Minibinder variants against a Brevundimonas thioesterase domain-containing protein

Target, a thioesterase domain-containing protein from Brevundimonas: MTTAFSHPLRVRWAEVDAQGVVFNPNYFLYADVAATEFLRALGVVQTSTPDLLESYVVDARASFRAPARFDDLLDIGVRVDRIGRSSYALRIDVMRDGAVLVEVWLTYVRAVDGASIPLSETFRLALAATTSAGESSEDGKP

Starting minibinder: GIILMEVRIRLPTPDGSAAEEAAAREIDAIAAKRGLRILSMSMRSAVVPARPDEEDSNGLWIEYTVRFRLRRRRPGEPTN

Backbone model:
Amino acid sequence: MTTAFSHPLRVRWAEVDAQGVVFNPNYFLYADVAATEFLRALGVVQTSTPDLLESYVVDARASFRAPARFDDLLDIGVRVDRIGRSSYALRIDVMRDGAVLVEVWLTYVRAVDGASIPLSETFRLALAATTSAGESSEDGKP
Amino acid sequence: GIILMEVRIRLPTPDGSAAEEAAAREIDAIAAKRGLRILSMSMRSAVVPARPDEEDSNGLWIEYTVRFRLRRRRPGEPTN
């Protein structure tokens, strides 16, 4: 089974500057929204809430190739990029009409009291199911 | 050429989303004022000892280092 997840989003006035161009920080809001919907579609909001509540972004990267504008209809693609022992990484593409406008990489670590802890087996299996069906990490595990 | 900027943000608990938003908002303001375009952003975090004026139960804080690559805006190009 090939898993391709995207979340549709229309750019609104609250997210743009006076020229109608999206402020760069709002792309991270878009990524967070789409990532949450991706995880909800996997069922992990109900089965793995501790993993979600204890996971924090420790590494983020964005490449701003072209601007989104007011009233654009975006498709925000999300996929699992890598699964580690205590971490996972998502690749998020903000797209318009099939063209990637912004590339986002987010790495999460599960941690309690400043110390990393392993992802639960249930959460790991849910993420892995999306990669086993179509893709896996190309560079091995962290 | 390429202009590099860095923002460091220290928090008592992990909140990478807050750190990235705060840093990006600061740099967007600078970029708009100076006619620059932001090309990319990267952020990483590290657990660090608390400073003497930083209080928490464990004496540990999270330091986020956020780096931006920018260039001068081309004619007609938006700053964002």
């Amino acid at each position: 089974m090939t898993t391709a997840f995207s979340h549709p989003l229309r750019v609104r006035w609250a997210e743009v500057d006076a020229q109608g161009v999206v402020f760069n920080p709002n792309y991270f809001l878009y990524a967070d929204v789409a990532a949450t919907e991706f995880l909800r579609a996997l069922g992990v909001v109900q089965t793995s809430t501790p993993d979600l509540l204890e996971s924090y972004v420790v590494d983020a990267r964005a490449s701003f190739r072209a601007p989104a504008r007011f009233d654009d209809l975006l498709d925000i693609g999300v996929r699992v990029d890598r699964i580690g022992r205590s971490s996972y990484a998502l690749r998020i593409d903000v797209m318009r009409d099939g063209a990637v406008l912004v590339e986002v990489w987010l790495t999460y670590v599960r941690a309690v009291d400043g110390a990393s802890i392993p992802l639960s087996e249930t959460f790991r299996l849910a993420l892995a199911a999306t990669t086993s069906a179509g893709e896996s990490s190309e560079d091995g595990k962290p | 050429g390429i202009i590099l900027m860095e923002v460091r943000i220290r928090l008592p608990t992990p909140d990478g989303s807050a750190a990235e938003e705060a840093a990006a908002r600061e740099i967007d303001a600078i970029a708009a004022k100076r006619g620059l375009r932001i090309l990319s952003m990267s952020m990483r975090s590290a657990v660090v000892p608390a400073r003497p004026d930083e209080e928490d139960s464990n004496g540990l804080w999270i330091e986020y280092t956020v780096r931006f690559r920018l260039r001068r805006r081309r004619p007609g190009e938006p700053t964002n």

Nothing was tested in the laboratory; all structures and effects on binding are a model's predictions.

1. Would the binder variant p.Arg44Tyr be a stronger or a weaker candidate than the starting design? Result: Far weaker, the model predicts. Binder Arg44, on strand 2, only grazes target Val58 and Asp59, yet with tyrosine the binder cannot be placed reliably. Losing a positive charge near the acidic Asp59 may be the cause. The start remains the parent, meaning the best design so far.

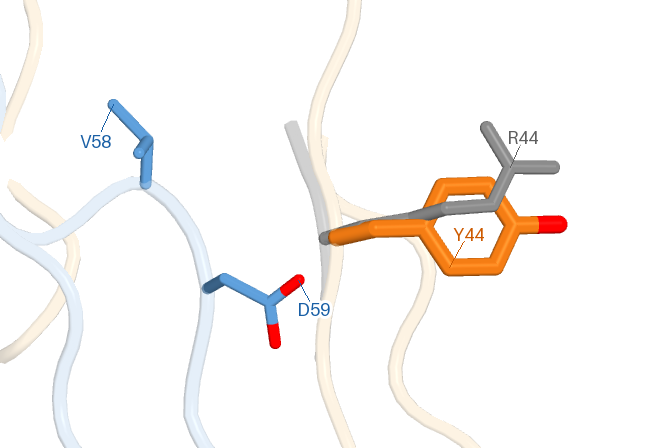
p.Arg44Tyr is overlaid on the parent's pose, with the old side chain gray, the new one orange, and target Val58 and Asp59 blue. Dashes in these pictures mark polar contacts in a single prediction; the text goes by what most predictions agree on, which may be fewer bonds.

2. Is p.Met41Tyr bad news for binding? Result: Yes, predicted binding suffers, and the change is dropped. Binder Met41, on strand 2, rests against target Phe28 and Ala60 and shares a backbone hydrogen bond with Ala62. Tyrosine keeps these and adds packing on target Arg61, Ala62 and Phe64, while binder Asn80 gains a hydrogen bond to the target's Val22 backbone. The added contacts do not explain the decline; perhaps a rigid ring fits less comfortably than flexible methionine.

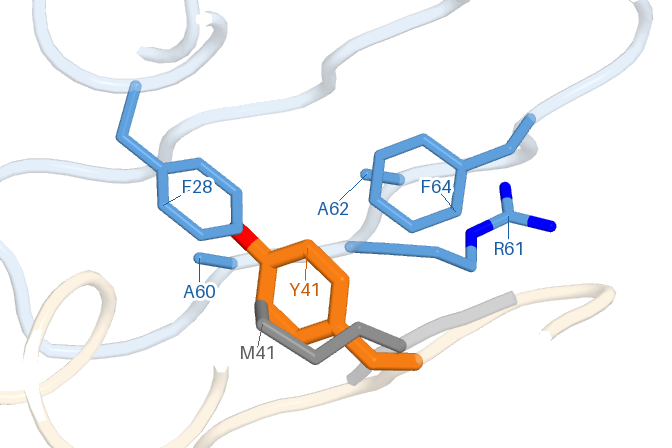
p.Met41Tyr is shown with target Phe28, Ala60, Arg61, Ala62 and Phe64.

3. How does p.Ala24Gln compare with the parent in predicted affinity? Result: It falls far short and is set aside. Binder Ala24, in helix 1, sits against target Pro25, and the glutamine variant has no dependable binding position. A long polar side chain may be poorly suited to that nonpolar ring.

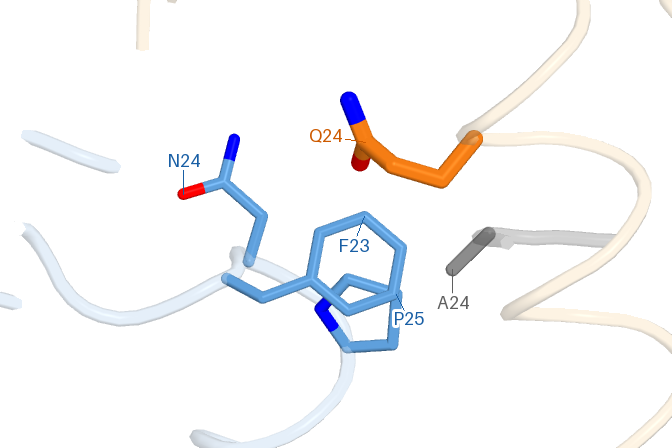
p.Ala24Gln is shown with target Phe23, Asn24 and Pro25.

4. How does p.Ala24Lys with p.Ser40Thr look for binding? Result: Poor; modelled binding deteriorates sharply, so neither is kept. In the parent, Ala24 meets target Pro25, and Ser40 on strand 2 skims target Ala62, Ser63 and Phe64. The variant yields no convincing complex. Lysine may share glutamine's polarity problem, but the two changes cannot be judged separately.

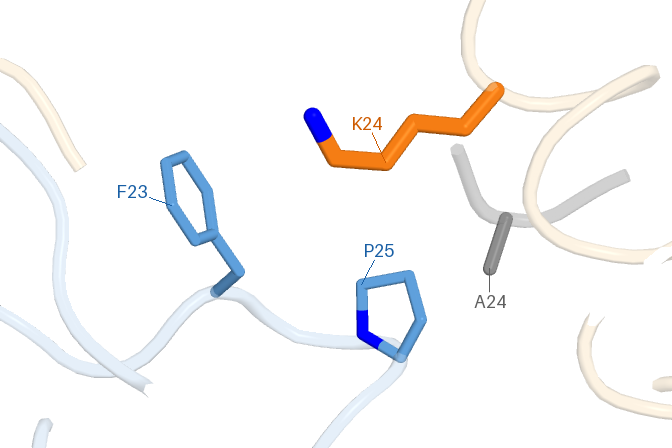
p.Ala24Lys is shown with target Phe23 and Pro25.

5. Relative to the parent, is p.Asp28Glu a tighter or a looser binder? Result: Neither; predicted affinity is about equal, and the parent stays. Binder Asp28, in helix 1, hydrogen-bonds to the backbone and side chain of target Asn24 and lies against Asn24 and Pro25. The longer glutamate keeps only the side-chain bond, suggesting that the other contacts contribute little.

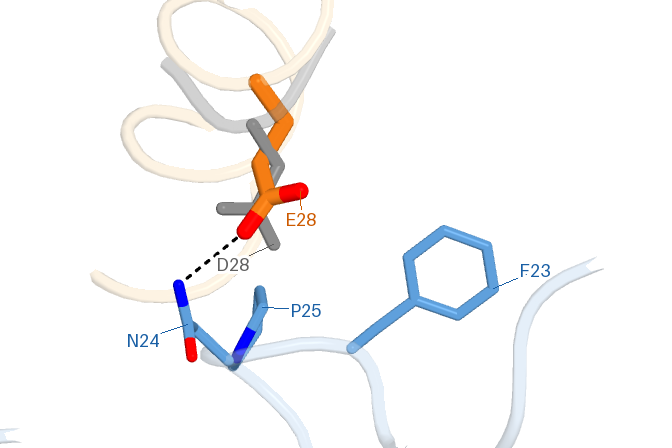
p.Asp28Glu is shown with target Phe23, Asn24 and Pro25.

6. Would p.Asn80Asp be a stronger or a weaker candidate for binding? Result: Much weaker in the prediction, so it is dropped. Asn80, in the binder's terminal loop, brushes target Asp17, Val21 through Asn24, and Pro67. With aspartate, the binder's placement becomes uncertain. Repulsion between the new negative charge and target Asp17 is a possible reason.

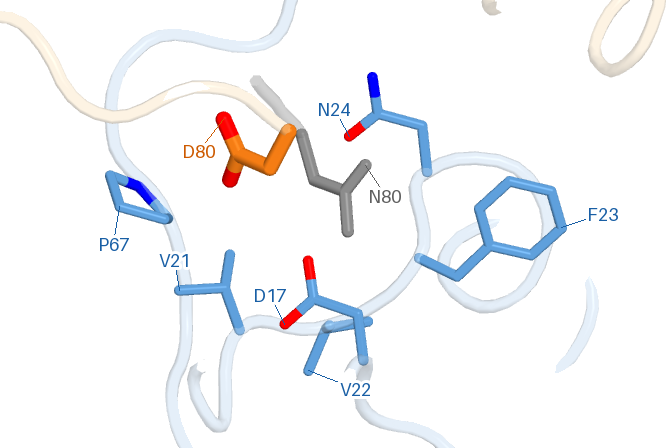
p.Asn80Asp is shown with target Asp17, Val21 through Asn24, and Pro67.

7. Is p.Glu20Leu bad news for binding? Result: No, good news: predicted binding rises. Binder Glu20, in helix 1, leans on target Phe28 but holds its negative charge near target Asp32. Leucine contacts target Phe28 and Ala60, and binder Asn80 gains a hydrogen bond to the target's Val22 backbone. Trading repulsion for nonpolar packing probably explains the gain. This variant becomes the parent.

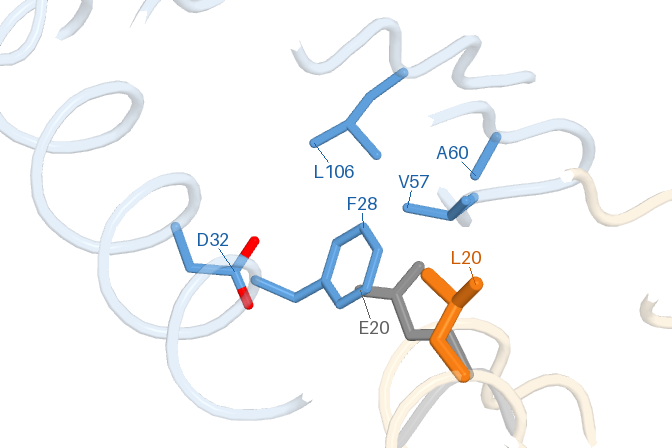
p.Glu20Leu is shown with target Phe28, Asp32, Val57, Ala60 and Leu106.

8. How does the expected affinity of p.Met41Glu compare with the parent's? Result: It falls far below, and methionine stays. Binder Met41 now lies against target Phe28 and Phe64, with its backbone bonded to target Ala62. Glutamate leaves no trustworthy binding arrangement, plausibly because burying a charge among aromatic rings is costly.

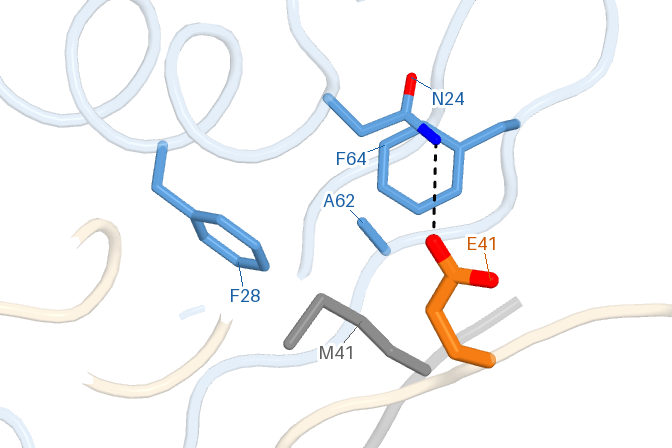
p.Met41Glu is shown with target Asn24, Phe28, Ala62 and Phe64.

9. How does p.Glu21Val look for binding? Result: Unremarkable, with computed binding essentially unchanged. Binder Glu21, in helix 1, hardly reaches target Pro25. Valine settles against it, but binder Met43 loses its packing on target Ala60. The effects may cancel, and the change is not kept.

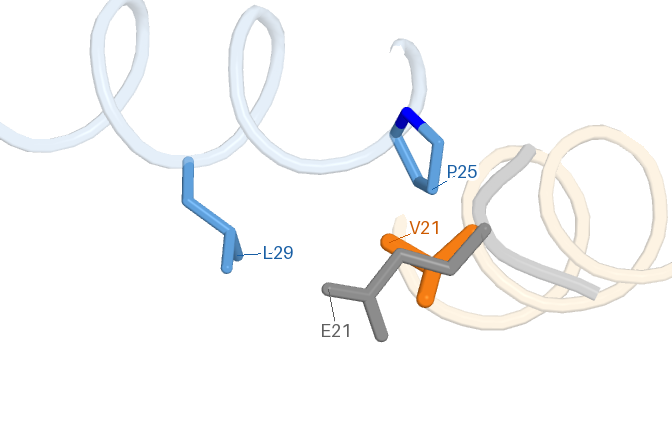
p.Glu21Val is shown with target Pro25 and Leu29.

10. Is p.Asp28Met a tighter or a looser binder than the parent? Result: Neither; modelled affinity roughly matches, so aspartate stays. Binder position 28 exchanges its hydrogen bonds and packing with target Asn24 for packing on target Phe23. Binder Ser45 also loses a hydrogen bond to the target's Val58 backbone. Position 28 appears to accept either polar or nonpolar contacts.

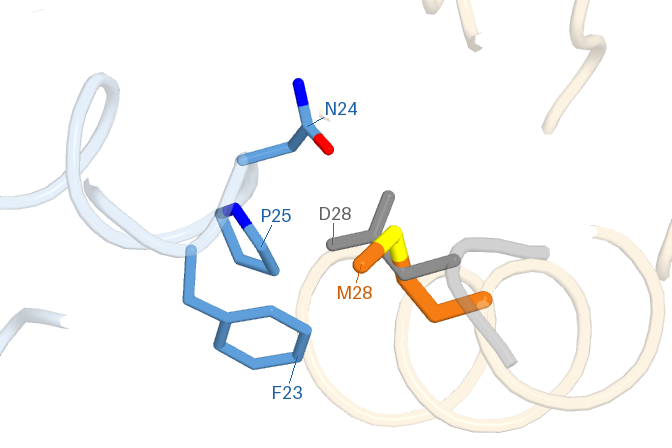
p.Asp28Met is shown with target Phe23, Asn24 and Pro25.

11. Would p.Ala24Trp make a stronger or a weaker candidate? Result: Neither; it seems equivalent in the model and is not adopted. Where alanine meets target Pro25, tryptophan also covers Phe23, Asn24 and Phe64. Binder Glu21 and Arg25 gain contact with target Phe23, and binder Met41 with target Pro25. However, binder Ser45 and Asn80 lose hydrogen bonds to the target backbone at Val58 and Val22, respectively, which may offset the gains. Bulk alone seems unlikely to explain the glutamine result, although the parent differs.

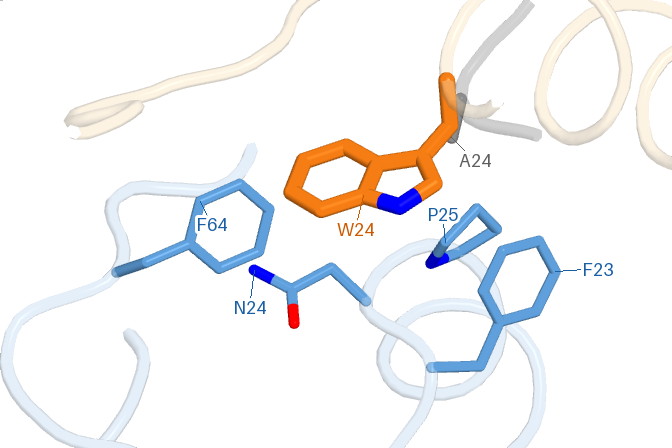
p.Ala24Trp is shown with target Phe23, Asn24, Pro25 and Phe64.

12. Is p.Asn80Asp bad news for binding now that the parent carries Leu20? Result: Yes, predicted binding suffers, and asparagine stays. Here binder Asn80 rests on target Val21 and hydrogen-bonds to target Asn24 and the Val22 backbone. Aspartate holds no lasting contact. Unlike asparagine, its side chain cannot donate a hydrogen bond, which may matter alongside its charge.

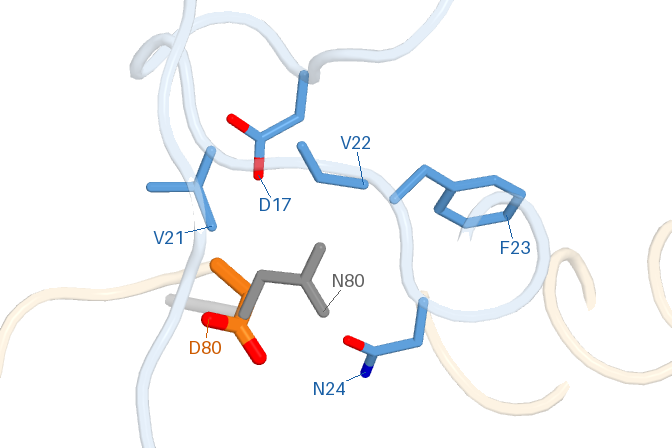
p.Asn80Asp is shown with target Asp17 and Val21 through Asn24.

13. How does p.Ile38Ser with p.Thr79His compare with the parent in predicted affinity? Result: It matches closely, and neither change is kept. Binder position 38, on strand 2, contacts target Phe64 as either isoleucine or serine. In the binder's terminal loop, Thr79 grazes target Asp17 and Gln19, whereas histidine presses against Gln19. Both changes may be harmless, or their effects may balance.

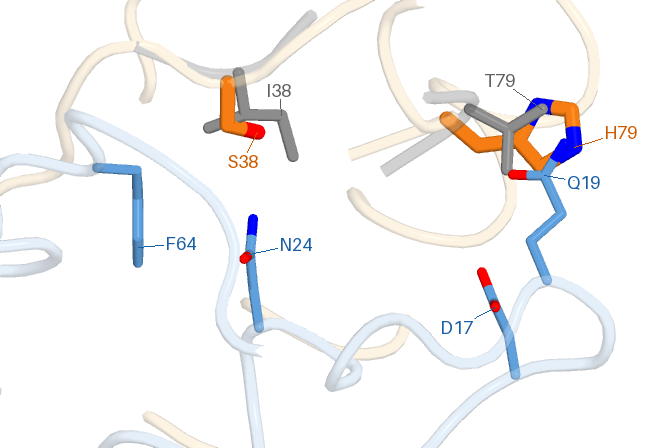
p.Ile38Ser and p.Thr79His are shown with target Asp17, Gln19, Asn24 and Phe64.

14. How does p.Arg37Trp with p.Leu39Ile look for binding? Result: Promising: modelled binding improves. On binder strand 2, Arg37 hydrogen-bonds to the target backbone at Phe64 and Arg65, whereas tryptophan lies against Arg65. Binder position 39 keeps its backbone bond to target Phe64. Elsewhere, binder Ala24 gains packing on target Phe23, and the backbone of binder Asn80 bonds to target Asn24, while binder Ser45 and Asn80 lose bonds to the target's Val58 and Val22 backbones. Tryptophan's broad ring may suit this target loop, but neither change is tested alone. Both pass into the new parent.

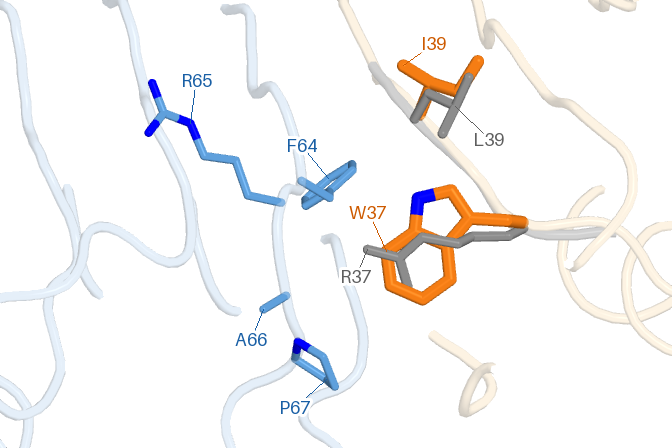
p.Arg37Trp and p.Leu39Ile are shown with target Phe64, Arg65, Ala66 and Pro67.

15. Relative to the parent, does p.Ala24Gly with p.Trp61Arg bind more tightly or more loosely? Result: Neither; computed affinity is similar, and the parent stays. Binder Ala24 rests on target Phe23 and Pro25, while glycine scarcely reaches Pro25. Binder position 61, on strand 3, has no consistent target contact before or after. Alanine's packing seems dispensable, at least in this pairing.

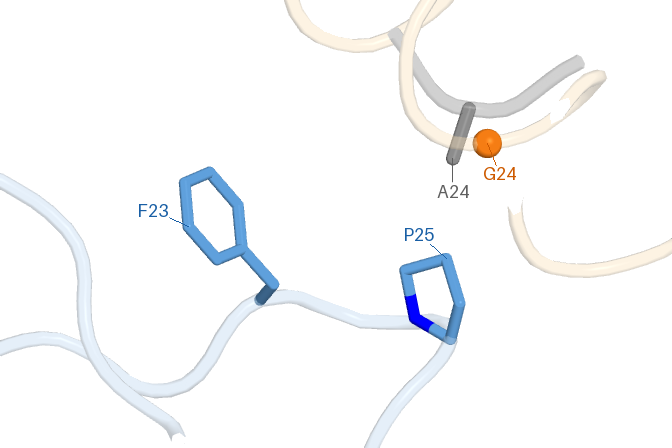
p.Ala24Gly is shown with target Phe23 and Pro25.

16. Would p.Gly16Tyr be a stronger or a weaker candidate for binding? Result: Stronger, the model suggests. Binder Gly16, in helix 1, makes no persistent contact. Tyrosine nestles against target Phe28, Asp32, Val57, Ala60 and Leu106 and hydrogen-bonds to Asp32. Its ring probably fills an unused, largely nonpolar patch while its hydroxyl suits the acidic residue. This variant becomes the parent, with binder Met43 also gaining packing on target Val58 and Asp59.

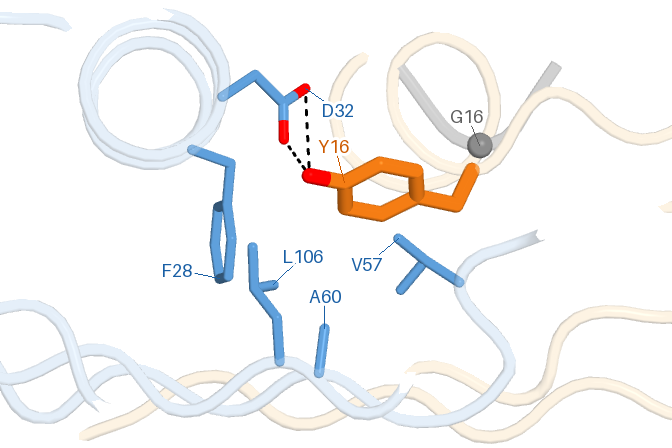
p.Gly16Tyr is shown with target Phe28, Asp32, Val57, Ala60 and Leu106.

17. Is p.Thr79Ile bad news for binding? Result: No, the prediction is neutral, and threonine stays. Binder Thr79 lightly brushes target Asp17, Gln19, Val21 and Pro67, and isoleucine brushes only Val21. Neither side chain seems engaged enough to matter.

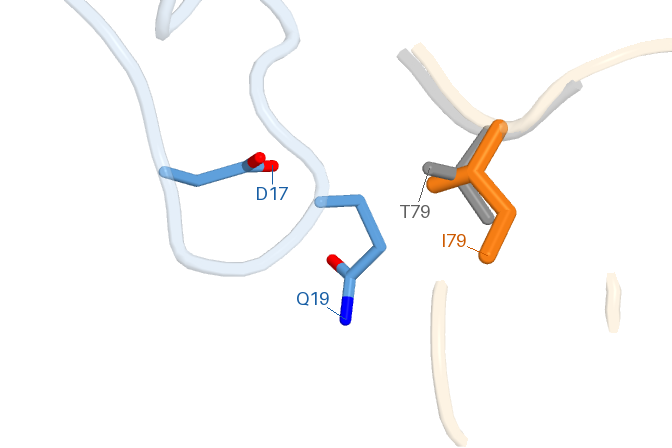
p.Thr79Ile is shown with target Asp17 and Gln19.

The best design is variant 16, which carries p.Gly16Tyr, p.Glu20Leu, p.Arg37Trp and p.Leu39Ile. It is predicted to bind far better than the start, and its interface is modelled with confidence.

Final sequence: GIILMEVRIRLPTPDYSAALEAAAREIDAIAAKRGLWIISMSMRSAVVPARPDEEDSNGLWIEYTVRFRLRRRRPGEPTN

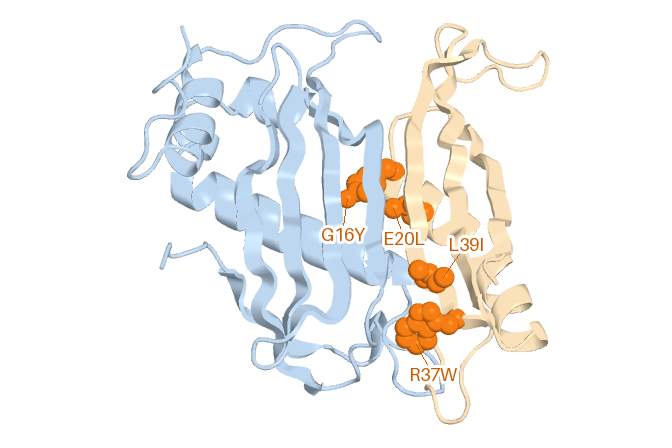
The final complex shows the target in pale blue and the binder in pale orange, with side chains that differ from the start as orange spheres.

For this target, the predictions favor a paired strand supported by a helix with nonpolar contacts. Binder Ile39, Met41, Met43 and Ser45 form backbone hydrogen bonds with target Phe64, Ala62, Ala60 and Val58, respectively. Along that binder strand, the preferred side chains are flexible, nonpolar Met41, against target Phe28 and Phe64, and positive Arg44, which forms a salt bridge with target Asp59 in the final model. Binder Trp37, which ends up against target Ala66 and Pro67, is favored together with Ile39.

On the binder helix, the predictions favor an aromatic hydrogen-bond donor at position 16 and an uncharged, nonpolar residue at 20, both beside target Phe28. In the binder's tail, they prefer a neutral amide to an acid at 80. Binder positions 21, 28 and 79 appear tolerant, and 24 accepts alanine or tryptophan. The choices to avoid are acids at binder positions 20, 41 and 80, tyrosine at 41 or 44, and probably long polar side chains at 24. Extra contacts alone do not ensure better predicted binding.